Engineer: The surface this antibody Fv covers on its target, a YchJ family protein from Shewanella, combines an acidic and aromatic loop, a short helix and a hydrophobic patch.

Target: MMNPNIDPTRPCPCCSLKTYNDCCQPLHLGVKALNPEQLMRSRFSAFYLGLFAYLIDTHHKNYLFDLTQQTLSDGPQPHWLTLDVISSNVIGDQGTVTFQAWFRDNKSNALDAIHEYSNFIKENGRWYYTDGVQKDPVYPKRNALCVCGSSKKFKQCCL

Starting Fv: VH: QVQLVQSGAEVKKPGSSVKVSCKASGGTFSTYAISWVRQAPGQGLEWMGRIFPLDGTTNYAQKFQGRVTITADKSTSTAYMELSSLRSEDTAVYYCARLEHDIRSLLGLKQYWGQGTLVTVSS VL: DIQMTQSPSSVSASVGDRVTITCRASQGIDIALAWYQQTPGKAPKLLIYAASSLYSGVPSRFSGSGSGTDFTLTISSLQPEDFATYYCQQYYSTERTFGPGTKVDIK

Backbone model:
Amino acid sequence: MMNPNIDPTRPCPCCSLKTYNDCCQPLHLGVKALNPEQLMRSRFSAFYLGLFAYLIDTHHKNYLFDLTQQTLSDGPQPHWLTLDVISSNVIGDQGTVTFQAWFRDNKSNALDAIHEYSNFIKENGRWYYTDGVQKDPVYPKRNALCVCGSSKKFKQCCL
Amino acid sequence: QVQLVQSGAEVKKPGSSVKVSCKASGGTFSTYAISWVRQAPGQGLEWMGRIFPLDGTTNYAQKFQGRVTITADKSTSTAYMELSSLRSEDTAVYYCARLEHDIRSLLGLKQYWGQGTLVTVSS
Amino acid sequence: DIQMTQSPSSVSASVGDRVTITCRASQGIDIALAWYQQTPGKAPKLLIYAASSLYSGVPSRFSGSGSGTDFTLTISSLQPEDFATYYCQQYYSTERTFGPGTKVDIK
């Protein structure tokens, strides 16, 4: 279900360098993801924008268990920053994406990342997220660009 | 880490009721369902029901419908299972369990179980 | 409700043996099947979900297969810590149901 206040010409939250309407918005409106990376990017954008129905609809039913749209909407809401897609692979109807999704904790304001090796399956022509393996965050070096999207060095911004 | 800590063992007479508690710590109590599973001595596992603490929605196994009541108290982060009209065959270890999706992992799966509560029903 | 059966009810095996346990559902459940391991006096532990997916931290000697009504848990090389009772559970329906269990004993 789409939030009518979302500016379609904004930079896409998934950090693809495209506008929302040229990147993730079509997927949020029902266009099928072409591959696991595109699905993963659209799911991060859905987390960022609070599109929880989309997250449930693109999570494989046999991996949902007791998760509901209301569970997501009433749960903790991190302050999302940027997405870094590290790698992806597709073999037949199975796929993987490794990424770091940067955020600030909503209580402590600490910088952290979801670093995940995520699994995807294609079923009836549609890609679904299934599950993933967590990894420790890999923080940028002091002189690298900050992960907040400011274009400042990490040491001068979020360090 | 999430921990589920249950109330202590109980001895009950037939026809009475028992209320077992399951206190959750180290996570977001209201976000995920809490399920109840029992195991009679030397027997298999038996799913009894679940509660979604957020809105109080419950689902019960048909076998226990009408005798079991599962509740949750968000202010104390505690779920309860009450079984009424106890019989000797209700002697069992009662477990609470939770499957969580960690939002930080973009929904990676985590499982937690309580330590179990022995309920003995004897005259 | 959906009834689950398991075979065998028990098996005696030696360390290093391959052990196969089967589970059957009374109706089609797609891949909505989990396997649990339980040692005496302890709560069950999730091993496998979605018929074949290993839960985090579960050794690769455990594998699951099947869909529809017939499912299999395999332990490729039995270890001392694997002597336990194994339960399948369907979660296709809201009312979850467990199989009766298969006890794996050391020979």

Analyst: Every structure and binding outcome here is a computer prediction, not a measurement. H: and L: mark the heavy and light chains, each numbered sequentially, and unprefixed residues are the target's.

Engineer: Glutamate in place of L:Ser53: gain, loss, or wash?

Analyst: A large predicted loss. This CDR-L2 serine grazes Tyr63 and Asp131, and the new design has no reliable pose. Repulsion from Asp131 may contribute.

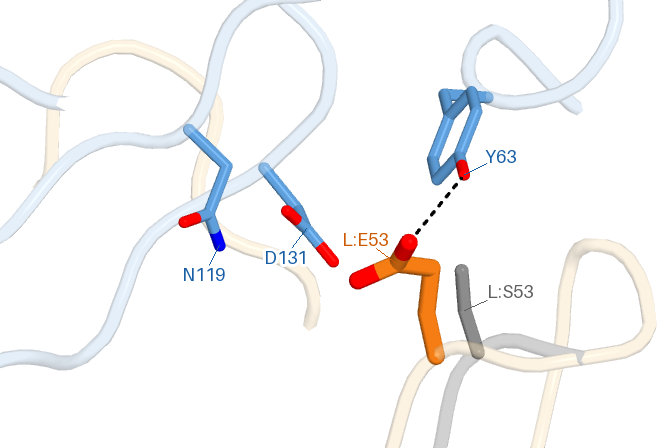
Glutamate (orange) in place of L:Ser53 (gray), with the target's Tyr63, Asn119 and Asp131 in blue. Here and below, any dashes link polar atoms that lie close in one sampled model; only those that persist from model to model count as bonds in the text.

Engineer: Do phenylalanine in place of H:Arg50, leucine in place of H:Asp55 and lysine in place of L:Arg96 improve complementarity?

Analyst: No, predicted binding worsens greatly. Both arginines form salt bridges with Asp66, while H:Asp55 has no steady contact. Disturbing those bridges is a plausible cause, but the new contacts are uncertain and the substitutions come together.

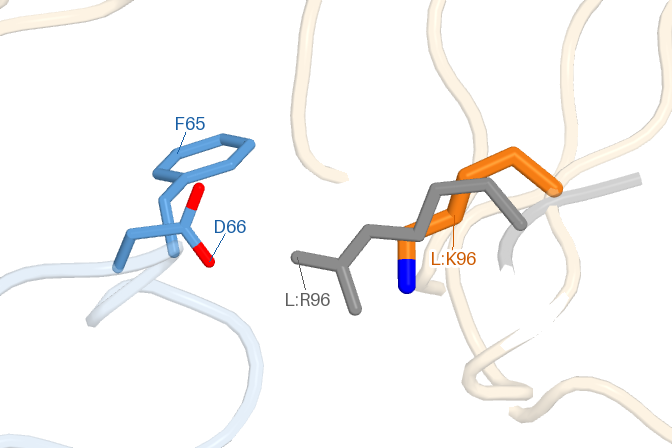
Lysine in place of L:Arg96, with Phe65 and Asp66.

Engineer: Is asparagine in place of L:Arg96, alone, an improvement over the running best?

Analyst: No, it is predicted to be a long step backward. No dependable pose emerges. Short, neutral asparagine cannot reproduce the salt bridge from CDR-L3 to Asp66, which suggests that this pairing matters.

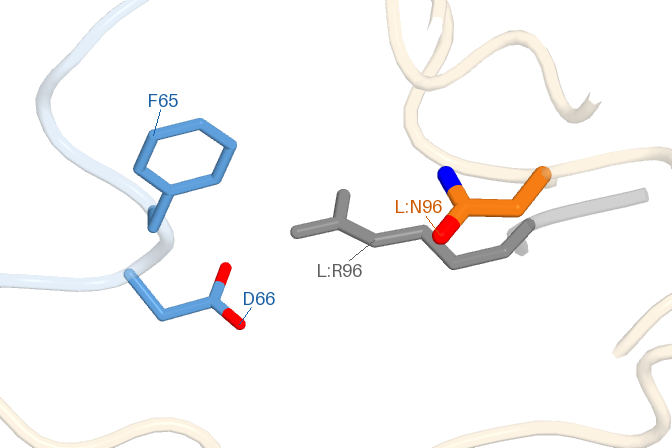
Asparagine in place of L:Arg96, with Phe65 and Asp66.

Engineer: Say what tyrosine in place of H:Phe52, phenylalanine in place of H:Leu54 and valine in place of L:Ile31 do to the interaction.

Analyst: They loosen the modelled interaction sharply. H:Phe52 lies against Asp66, H:Leu54 against Gln70 and Asp74, and L:Ile31 against Asn62. A bulkier CDR-H2 might crowd the target, but the pose is unsettled and no substitution can be singled out.

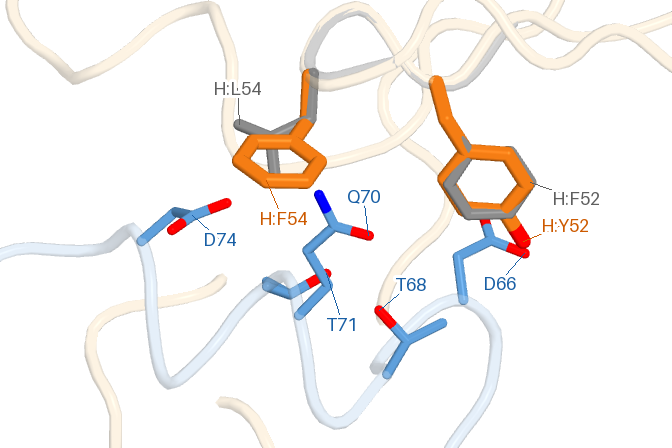
Phenylalanine in place of H:Leu54 and tyrosine in place of H:Phe52, laid onto the earlier pose, with Asp66, Gln70 and Asp74.

Engineer: Is valine in place of H:Leu109 likely to strengthen binding?

Analyst: No, it is expected to weaken it greatly. This CDR-H3 leucine rests on Phe65. The shorter valine may fail to reach the ring, though its placement is uncertain.

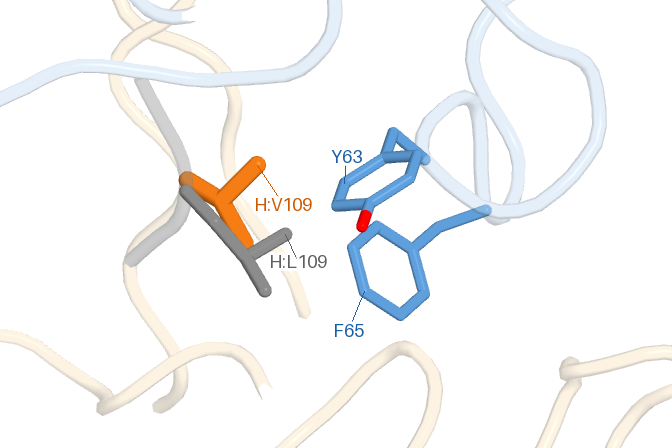
Valine in place of H:Leu109, with Tyr63 and Phe65.

Engineer: Do phenylalanine in place of H:Tyr32 and glycines in place of L:Ser53 and L:Tyr91 bring stronger binding?

Analyst: No, predicted binding weakens severely. H:Tyr32 touches Thr71, while L:Tyr91 meets Asn62 and Phe65 and hydrogen-bonds to the Asn62 backbone. Removing the L:Tyr91 ring looks costly, but the pose is unreliable and any of the three could contribute.

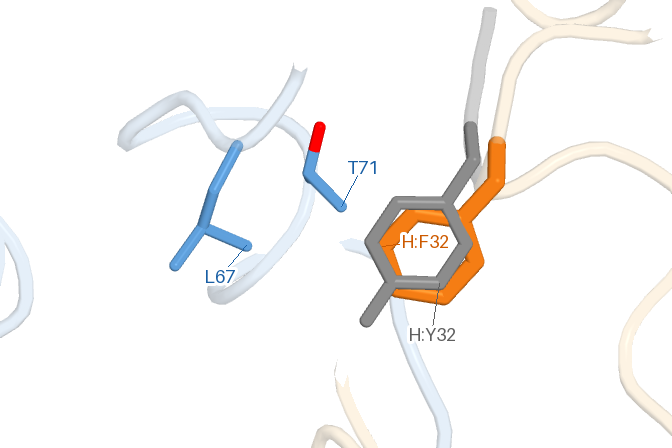
Phenylalanine in place of H:Tyr32, with Leu67 and Thr71.

Engineer: Glutamate in place of H:Leu99: gain, loss, or wash?

Analyst: A predicted loss. This CDR-H3 leucine also contacts Phe65. The new contacts are unclear, but a carboxylate probably suits that nonpolar ring poorly.

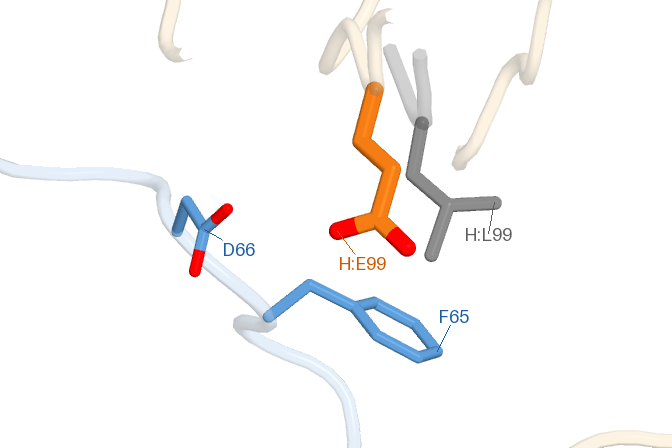
Glutamate in place of H:Leu99, with Phe65 and Asp66.

Engineer: Does asparagine in place of L:Ser53 improve complementarity?

Analyst: No, computed binding worsens greatly, with no trustworthy pose. Asparagine is neutral, so repulsion cannot explain both this and the glutamate result. Nor do the serine's faint contacts with Tyr63 and Asp131. The start remains the running best.

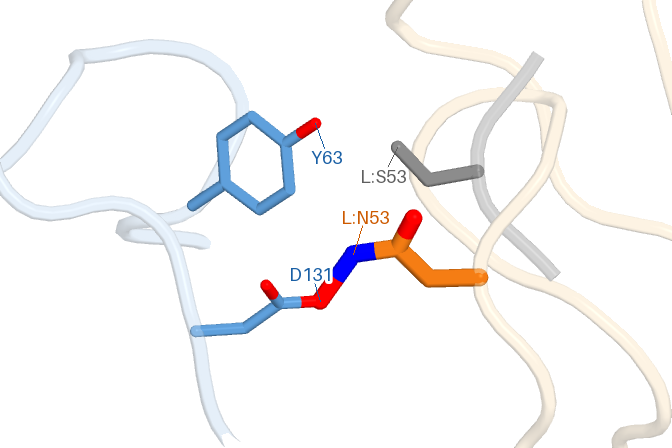
Asparagine in place of L:Ser53, with Tyr63 and Asp131.

Engineer: Is tyrosine in place of H:Phe29 an improvement over the running best?

Analyst: Yes, a predicted improvement, and it carries forward. Neither ring contacts the target steadily, so direct contacts do not explain it. Nearby, H:Thr31 gains contact with Asp74 and loses a backbone hydrogen bond to Thr71, and H:Tyr32 reaches Leu67. CDR-H1 may be settling differently.

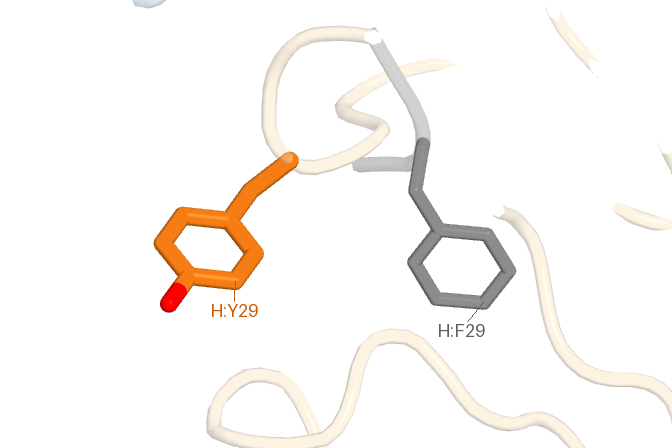
Tyrosine in place of H:Phe29, with no target residue near enough to draw.

Engineer: What do phenylalanine in place of H:Leu106, threonine in place of H:Gly108 and glutamine in place of L:Ile31 do to the interaction?

Analyst: They tighten the predicted interaction, and all three join the running best. H:Phe106 keeps the leucine's contacts with Phe47, Trp80, Phe99 and Ile114 and adds Met40 and Phe44, though a backbone hydrogen bond to Tyr129 drops out. H:Thr108 meets Gly132, where glycine has no steady partner. H:His101, H:Ile103 and H:Leu107 pick up Phe65, Pro78 and Leu72, respectively. Meanwhile, L:Gln31 only brushes Asn62, and L:Asp30 loses its hydrogen bond there. Fuller hydrophobic packing may outweigh those losses, but no substitution earns the credit alone.

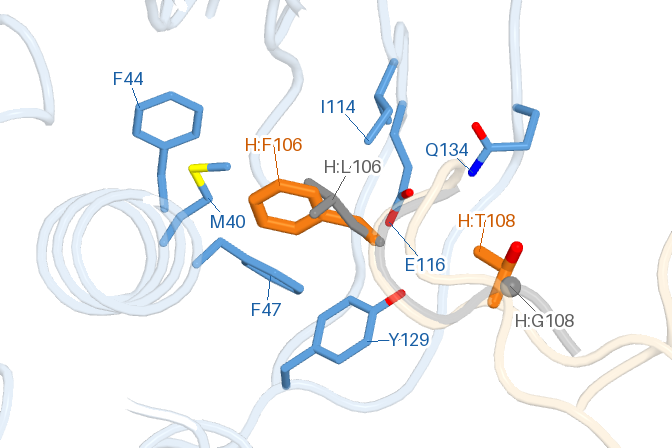
Phenylalanine in place of H:Leu106 and threonine in place of H:Gly108, with Met40, Phe44, Phe47, Ile114 and Tyr129.

Engineer: Is asparagine in place of H:Asp55 likely to strengthen binding?

Analyst: Yes, that is the prediction, and the substitution stays. The aspartate has no steady contact, whereas asparagine skims Gln70, Thr71 and Asp74. Removing a negative charge near Asp74 may help, even though H:Leu54 leaves Gln70 and H:Arg104 loses a salt bridge with Asp105.

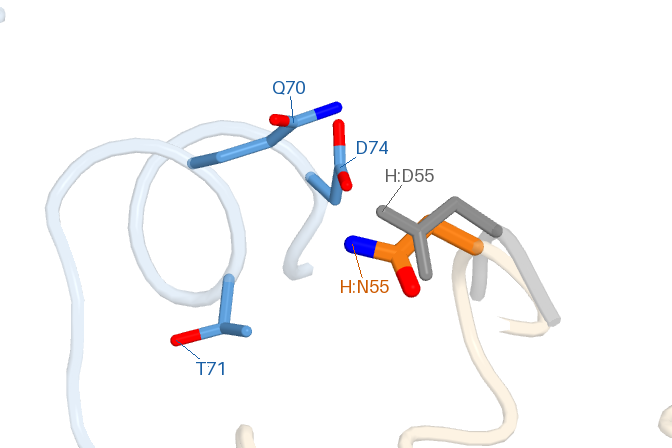
Asparagine in place of H:Asp55, with the old binder laid onto the new pose beside Gln70, Thr71 and Asp74.

Engineer: Does isoleucine in place of H:Leu54 bring stronger binding?

Analyst: No, predicted binding roughly matches the running best, so leucine stays. Both isomers lie against Asp74, and the branching seems to matter little.

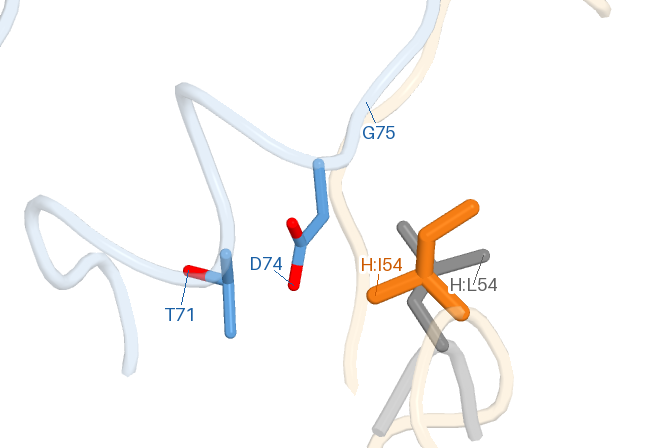
Isoleucine in place of H:Leu54, with Thr71, Asp74 and Gly75.

Engineer: Tyrosine in place of H:Ser30: gain, loss, or wash?

Analyst: A computed loss, so serine stays. A glancing contact with Pro76 becomes one with Asp74. Some contacts return, including the salt bridge from H:Arg104 to Asp105, but H:Thr31 and H:His101 lose hydrogen bonds to the backbones of Thr71 and Leu64. The larger ring may displace these loops.

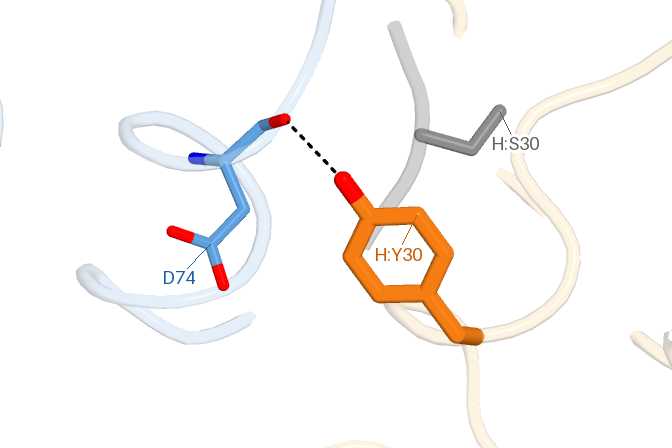
Tyrosine in place of H:Ser30, with the old binder laid onto the new pose beside Asp74.

Engineer: Does arginine in place of L:Ser53 improve complementarity?

Analyst: No, predicted binding is about unchanged, so serine stays. In the running best, serine touches and hydrogen-bonds to Tyr63. Arginine does likewise, reaches Asn119 and forms a salt bridge with Asp131, while H:Arg104 pairs with Asp112. The cost of desolvating and ordering arginine may offset these additions.

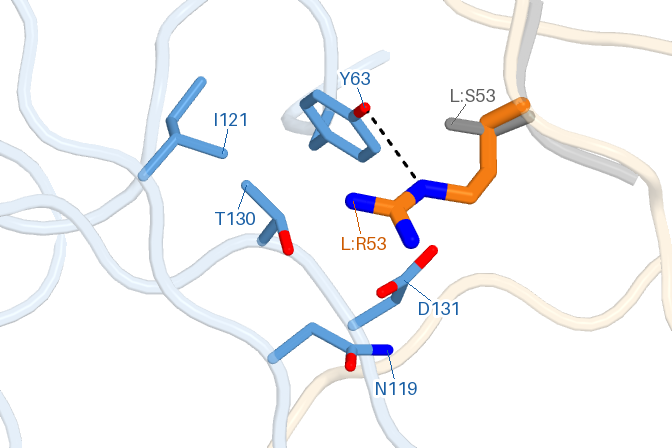
Arginine in place of L:Ser53, with Tyr63, Asn119 and Asp131.

Engineer: Which design is best overall?

Analyst: The one carrying H:Tyr29, H:Asn55, H:Phe106, H:Thr108 and L:Gln31. It is predicted to bind far better than the start, with moderate confidence in its interface.

Sequence: VH: QVQLVQSGAEVKKPGSSVKVSCKASGGTYSTYAISWVRQAPGQGLEWMGRIFPLNGTTNYAQKFQGRVTITADKSTSTAYMELSSLRSEDTAVYYCARLEHDIRSFLTLKQYWGQGTLVTVSS VL: DIQMTQSPSSVSASVGDRVTITCRASQGIDQALAWYQQTPGKAPKLLIYAASSLYSGVPSRFSGSGSGTDFTLTISSLQPEDFATYYCQQYYSTERTFGPGTKVDIK

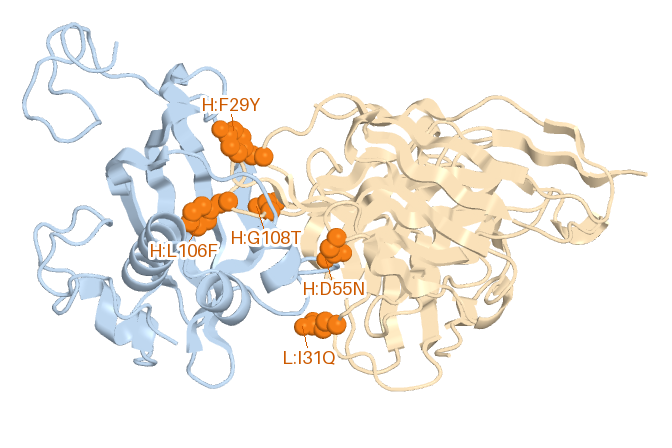
The whole final complex, with the target pale blue, the binder pale orange and substituted side chains as orange spheres.

Engineer: What does this target want from a binder?

Analyst: The predictions favor a hydrophobic CDR-H3, with H:Ile103, H:Phe106 and H:Leu107 around Phe47. They favor keeping H:Leu99, H:Leu109 and L:Tyr91 near Phe65, and both H:Arg50 and L:Arg96 at Asp66. At the edge they prefer neutral H:Asn55, small H:Ser30 and H:Tyr29, which in the final model rests on Pro76 and Pro78 and hydrogen-bonds to Asp105. They argue against replacing L:Arg96 with asparagine, shortening H:Leu109, making H:Leu99 acidic, or putting glutamate or asparagine in place of L:Ser53.